The starting design is a 94-residue minibinder that rests three helices against a bacterial restriction endonuclease. All structures and binding effects here come from computational prediction, not measurement.

Target: MSWNLRTLDSLLEKSGSNRAGTHDYPVLSITMKGGLVDQSEKFKKRVASQNTTNYRIAYRNELVVGFPIDEGVLGFQAKYPAGIVSPAYDIWKLRDPSNTHIPYLERYLRSRQARWIYASKMQGAVARRRSLTKTDFLCLEIPFPPLDD

Starting design: DDDDDEEEIDKLLKQVTKQFQKFPFEIYIQFIKPQKNNKDGPSDFDELFQSGSPRTRKVFSMFEKILKKLKNKKYDNKELKKELKKLQKLLKEQ

Predicted structure:
Amino acid sequence: MSWNLRTLDSLLEKSGSNRAGTHDYPVLSITMKGGLVDQSEKFKKRVASQNTTNYRIAYRNELVVGFPIDEGVLGFQAKYPAGIVSPAYDIWKLRDPSNTHIPYLERYLRSRQARWIYASKMQGAVARRRSLTKTDFLCLEIPFPPLDD
Amino acid sequence: DDDDDEEEIDKLLKQVTKQFQKFPFEIYIQFIKPQKNNKDGPSDFDELFQSGSPRTRKVFSMFEKILKKLKNKKYDNKELKKELKKLQKLLKEQ
Repeated sequence: MSWNLRTLDSLLEKSGSNRAGTHDYPVLSITMKGGLVDQSEKFKKRVASQNTTNYRIAYRNELVVGFPIDEGVLGFQAKYPAGIVSPAYDIWKLRDPSNTHIPYLERYLRSRQARWIYASKMQGAVARRRSLTKTDFLCLEIPFPPLDD
Repeated sequence: DDDDDEEEIDKLLKQVTKQFQKFPFEIYIQFIKPQKNNKDGPSDFDELFQSGSPRTRKVFSMFEKILKKLKNKKYDNKELKKELKKLQKLLKEQ
């Protein structure tokens, strides 16, 4: 059996151009353990005091990437038709969601192996960055298992 | 020369990362199968690598040590270069 290598560029395209404005969408935050979680249920006072007008809208099955990525601060929005996240986060949509195994992709992208790949592209002896560039992110090759295992 | 060593470290790191990215396809098969009825079982690839072969665990341990040294800027250039070459050789054996 041979594994299928797919670049993130072949799987994702840029999203997150829509802003919350005055819409009353649930506020989501990224956690290291749980990915995107509903901030408004857990932090009602904090949400009520926030100005979320400029937050980005993350639709269901879109990938939200926060900081630092080498600690697994990313996840797919799976809970609501729409939620809003910090404007500092990148949001990506799947080019073909019906043919993409989202649970596998999320688990791989949050894995220690992937996080070490992120770190290795951020930390050199000469070249050093605090964040992974979008080019390096999109050039990642994701190994997918054969369909018939 | 330290400057030459630092540029070679970055070159080796890039090469090792590319090889590491393709390493352990067999471990991914274990990840996609239904987990055993174990509530504390692995929930991501990190936990599955704990059950990998001795070679897989050594690869991951070596890469982790190298990345920690780079992050902390606590390393001798010649020693780190040797560690990267050793890891590169280990990755090629698969």

The binder's first helix runs from the target's A125 loop, past S120 and I117, to W3. Its second helix meets target R107 and R112, and its third covers W116. Each variant is made from the template, the best design so far, and its mutations carry forward only if it becomes the new template.

## Positions 17, 31 and 32

How does a variant with T to Q at position 17, F to E at 31 and I to S at 32 rank?

Result: Far below the template in predicted binding. Binder T17 hydrogen-bonds to target S120, while F31 and I32 lie against target Y104. The variant cannot be placed reliably. Losing nonpolar cover may contribute, but no mutation is isolated.

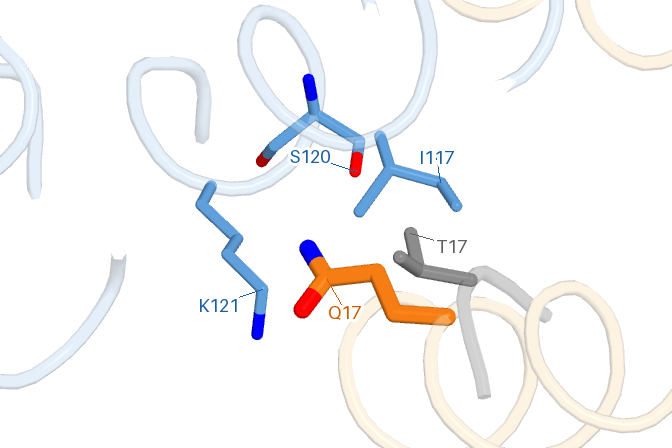
T to Q at position 17, old side chain gray and new orange, with target I117, S120 and K121 in blue. Throughout, dashed lines are the polar contacts of just the one model drawn; a bond that most other predictions lack is treated as absent in the text.

## Positions 23, 60 and 63

If we introduce F to L at position 23, F to Y at 60 and F to R at 63, does binding go down?

Result: Yes, predicted binding drops sharply. Binder F23 makes no lasting contact, but F60 and F63 press on target W116. No convincing complex emerges, perhaps because added polarity and charge suit that aromatic surface poorly.

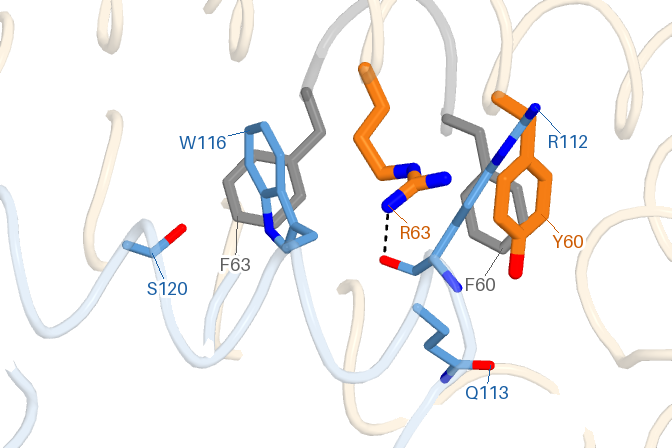
F to R at position 63 and F to Y at 60, near target W116 and S120.

## Positions 6, 25 and 71

What do E to I at position 6, F to I at 25 and K to R at 71 do to recognition?

Result: Predicted recognition suffers. Binder I6 adds target V126, I25 keeps target W3 but loses L5 and P143, and R71 only grazes target Q123. Binder D10 loses hydrogen bonds to the target backbone, which new ones from binder K73 and Y75 may not repay.

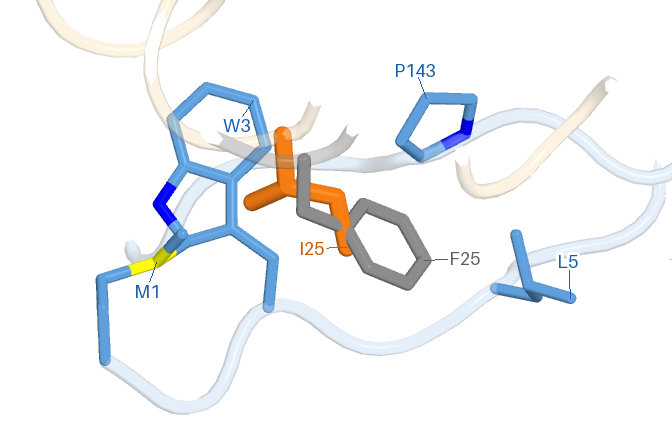
F to I at position 25, with target W3, L5 and P143.

## Position 6

With E to N at position 6, is the complex more or less stable?

Result: About equally stable, as modelled. This first-helix residue still touches target A125 and adds V126, so its negative charge seems dispensable.

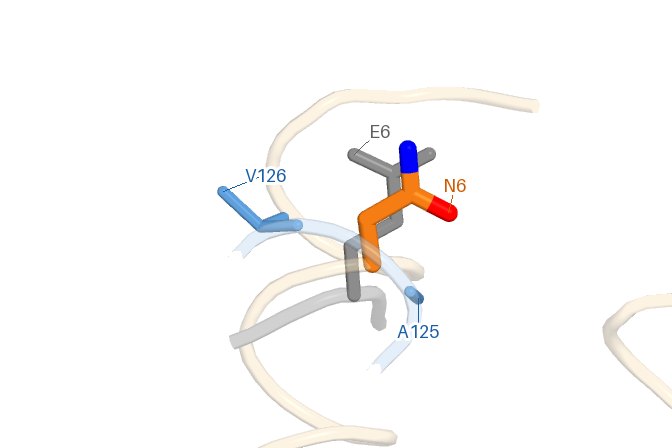
E to N at position 6, beside target A125 and V126.

## Position 29

Is I to A at position 29 likely to hurt the interaction?

Result: No, it is predicted to help, and this variant becomes the template. Both side chains touch target W3, so the contacts leave the gain unexplained. Alanine may favor the first helix or fit more easily beside the bulky ring.

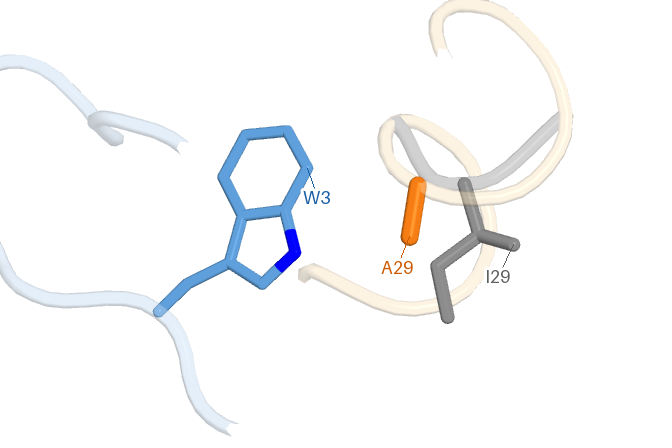
I to A at position 29, beside target W3.

## Position 21

Where does Q to I at position 21 rank against the template?

Result: Level with it in predicted binding. Either side chain rests on target I117, so extra hydrophobicity apparently buys little. Elsewhere, binder L70 gains target A125, while binder F20 loses a backbone hydrogen bond to target Q113.

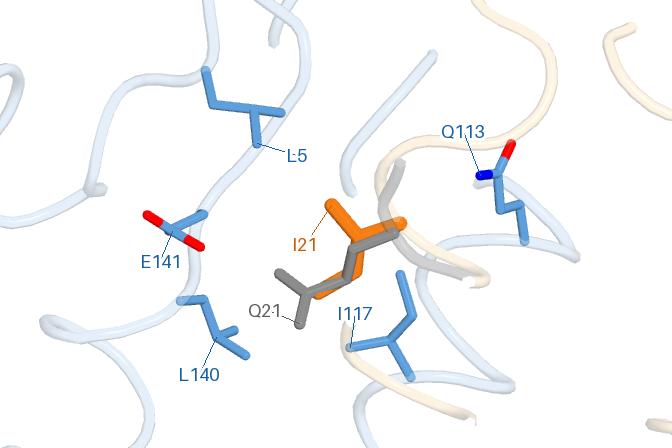
Q to I at position 21, with target I117, L140 and E141.

## Positions 7, 20 and 70

Does binding fall with E to R at position 7, F to W at 20 and L to D at 70?

Result: Yes, it is predicted to fall steeply. Binder E7 merely brushes target V126, but F20 nestles among target Q113, W116 and I117, and L70 meets target G124. The variant has no dependable placement. An oversized ring or the new carboxylate could be responsible.

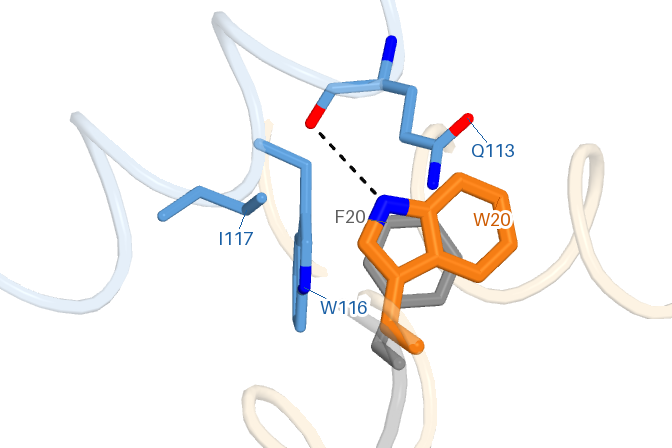
F to W at position 20, among target Q113, W116 and I117.

## Positions 6, 25 and 45

How do E to D at position 6, F to Y at 25 and F to I at 45 affect recognition?

Result: Predicted recognition looks essentially the same. Binder D6 adds target V126, Y25 keeps the old ring's partners, and I45 loses target Y104 but holds R107, Y108 and S111. Each mutation broadly preserves chemical character, which may explain the tolerance.

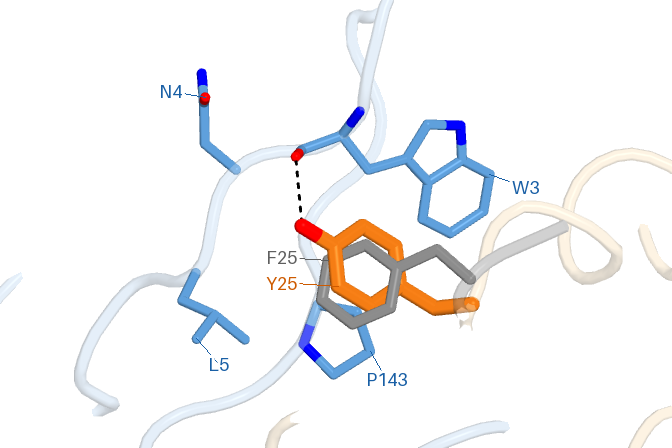
F to Y at position 25, with target W3, L5 and P143.

## Position 25

Would V in place of F at position 25 make the complex more or less stable?

Result: About equally stable in the prediction. Valine keeps target W3 but no longer reaches L5 or P143, suggesting that a large ring is optional here.

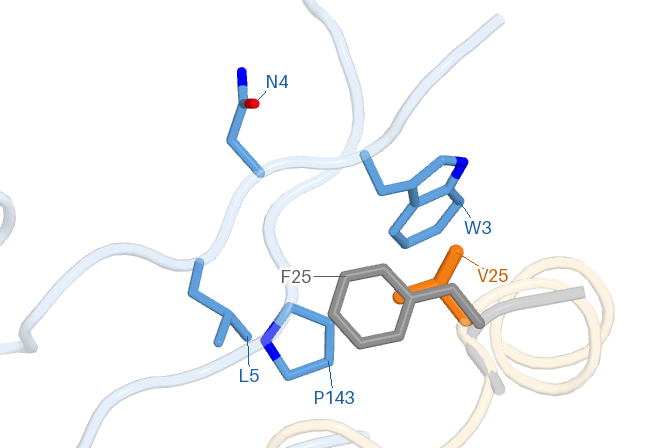
F to V at position 25, near target W3, L5 and P143.

## Positions 13, 17 and 25

Should we expect harm from L to H at position 13, T to Q at 17 and F to I at 25?

Result: Yes, the predicted interaction weakens. Binder H13 gains a hydrogen bond to target S120, and Q17 bonds to both S120 and K121. However, binder I25 loses target L5, and binder D10 its bond to target A127. The new polar contacts may not repay the cost of shedding water.

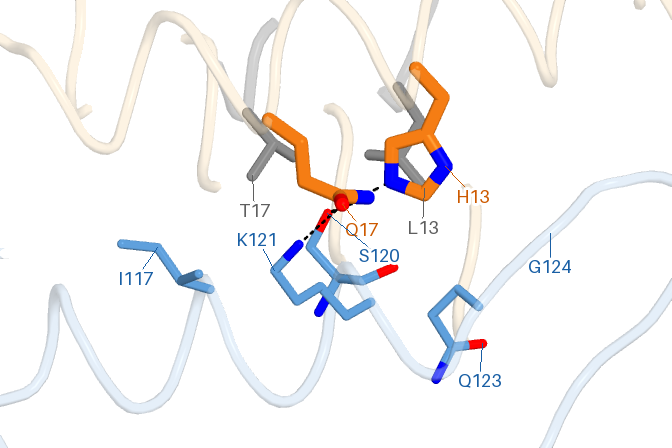
T to Q at position 17 and L to H at 13, near target S120, K121 and Q123.

## Position 17

How does T to D at position 17 rank?

Result: Far below the template in predicted binding. Threonine offers a hydrogen bond to target S120 and packing against I117. With aspartate, no trustworthy arrangement appears, plausibly because partly burying a charge here is costly.

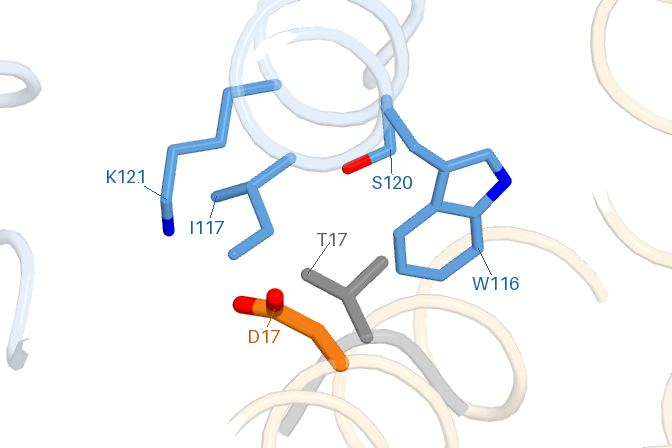
T to D at position 17, with target I117 and S120.

## Position 32

If we introduce I to Y at position 32, does binding go down?

Result: No, predicted binding holds steady. This loop residue keeps target W3 while giving up Y104 and P145, so those contacts appear expendable. Binder L70 also picks up target A125.

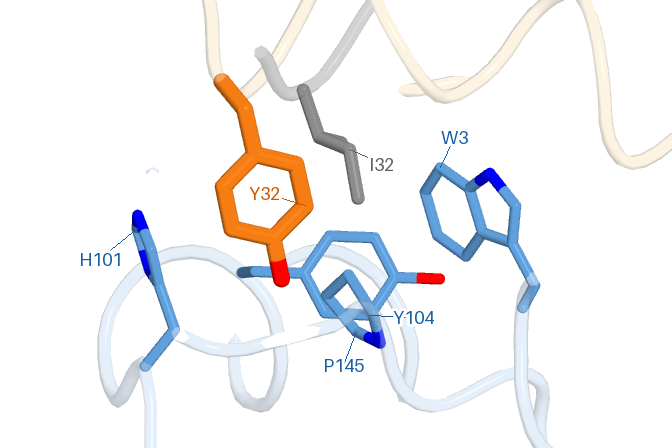
I to Y at position 32, near target W3, Y104 and P145.

## Position 70

What does L to Q at position 70 mean for recognition?

Result: Predicted recognition suffers greatly. In the third helix, leucine lies against target G124 and its backbone hydrogen-bonds to R128. Glutamine only skims target Q123 and G124, and binder D10 loses its hold on target G124 and V126. Leucine's nonpolar bulk may help seat this whole target loop.

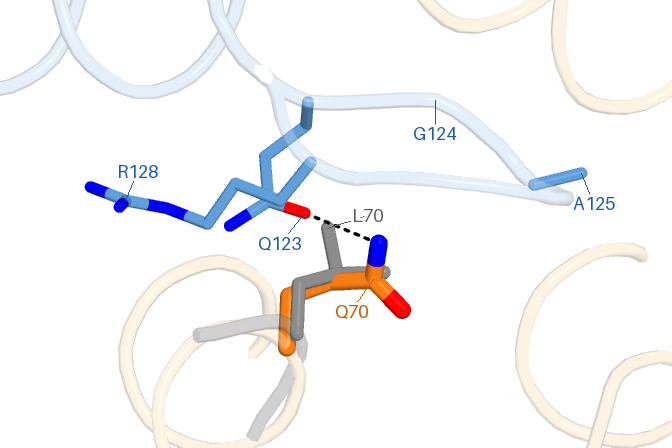
L to Q at position 70, with target Q123, G124 and R128.

## Positions 28, 60 and 75

With Y to R at position 28, F to R at 60 and Y to E at 75, is the complex more or less stable?

Result: Much less stable, as modelled. Binder Y28 contacts target Y108 and hydrogen-bonds to Q113, F60 covers target W116, and Y75 is peripheral. The variant's position is uncertain. Trading interface rings for charges probably hurts, though the three effects cannot be separated.

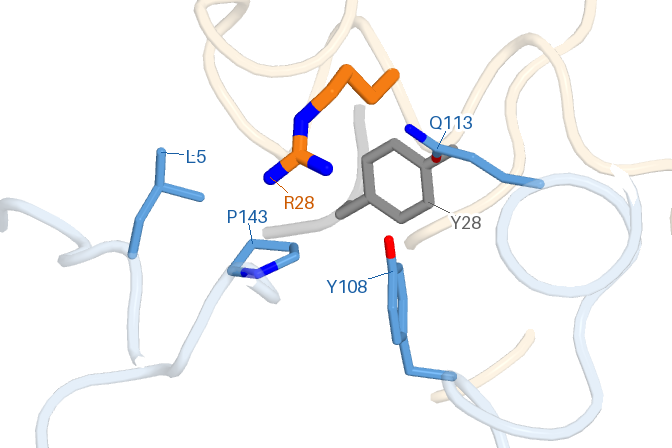
Y to R at position 28, laid onto the template's pose, near target Y108, Q113 and P143.

## Positions 24, 41 and 45

Are P to L at position 24, G to T at 41 and F to P at 45 likely to hurt?

Result: No, they are predicted to help greatly, and this variant becomes the template. Binder L24 reaches target Y108 and Q113, where proline has no lasting contact, and T41 brushes target R107. Binder P45 keeps only target S111 of the ring's partners, but gains a backbone hydrogen bond to target Q113 as binder F20 and Y28 lose theirs. Leucine may fill a gap and steady the first helix, but the credit belongs to the set.

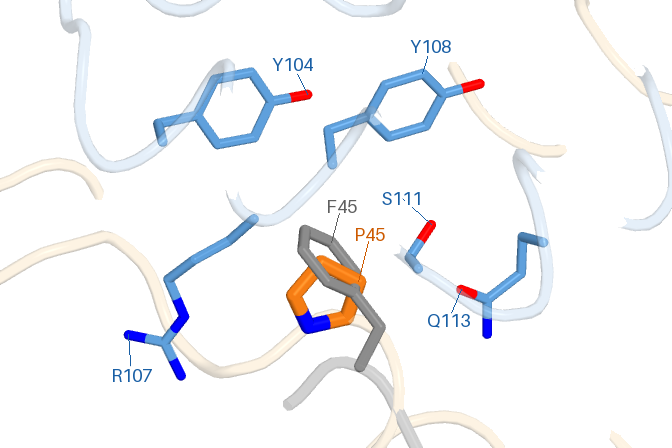
F to P at position 45, with target Y108, S111 and Q113.

## Positions 7, 32 and 43

Where does a variant with E to K at position 7, I to Y at 32 and S to I at 43 rank?

Result: Level with the template in predicted binding. Binder position 7 still grazes target V126, Y32 adds target P146, and I43 reaches target W3, Y104 and P145. Losses, including binder A29's contact with target W3, may offset these gains.

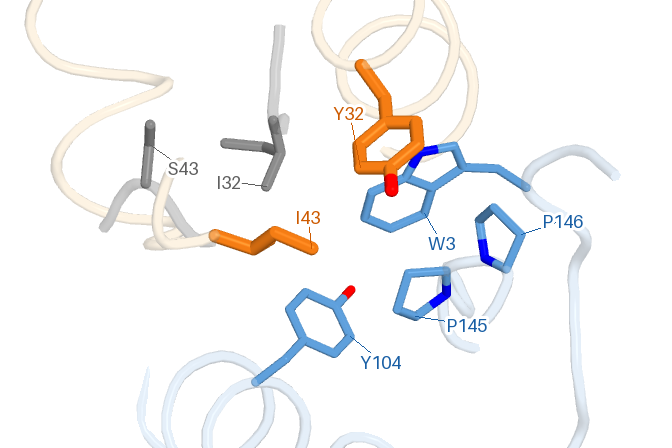
S to I at position 43 and I to Y at 32, near target W3, Y104, P145 and P146.

## What the target wants

The best design carries I to A at position 29, P to L at 24, G to T at 41 and F to P at 45. It has a confidently modelled interface and is predicted to bind far better than the start.

Final design: DDDDDEEEIDKLLKQVTKQFQKFLFEIYAQFIKPQKNNKDTPSDPDELFQSGSPRTRKVFSMFEKILKKLKNKKYDNKELKKELKKLQKLLKEQ

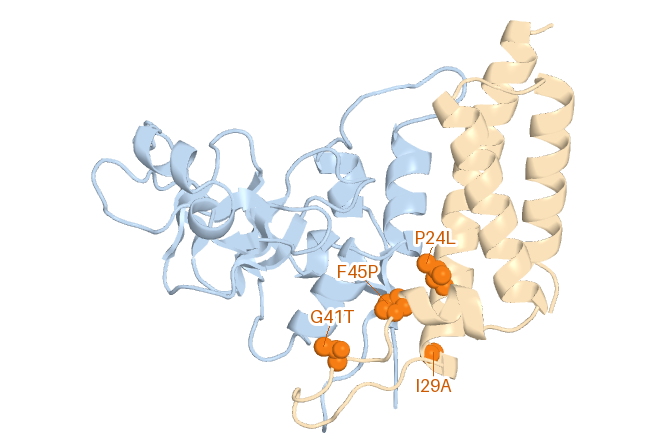
The whole final complex, target pale blue and binder pale orange, with mutated side chains as orange spheres.

The predictions favor nonpolar cover for target W116, supplied by binder F20, F60, F63 and L67. They favor small, neutral T17 beside target S120, and hydrophobic L70 against the target loop whose backbone hydrogen-bonds to binder D10. Single mutations support the choices at 17 and 70, and a small alanine at 29 beside target W3. Binder L24, T41 and P45 are favored as a group.

Binder positions 6, 21, 25 and 32 each tolerate some change. The predictions argue against aspartate at 17, a polar replacement at 70 and, from combined mutations only, charges replacing the rings at 28, 31, 60 and 63. Extra contacts alone do not ensure better predicted binding.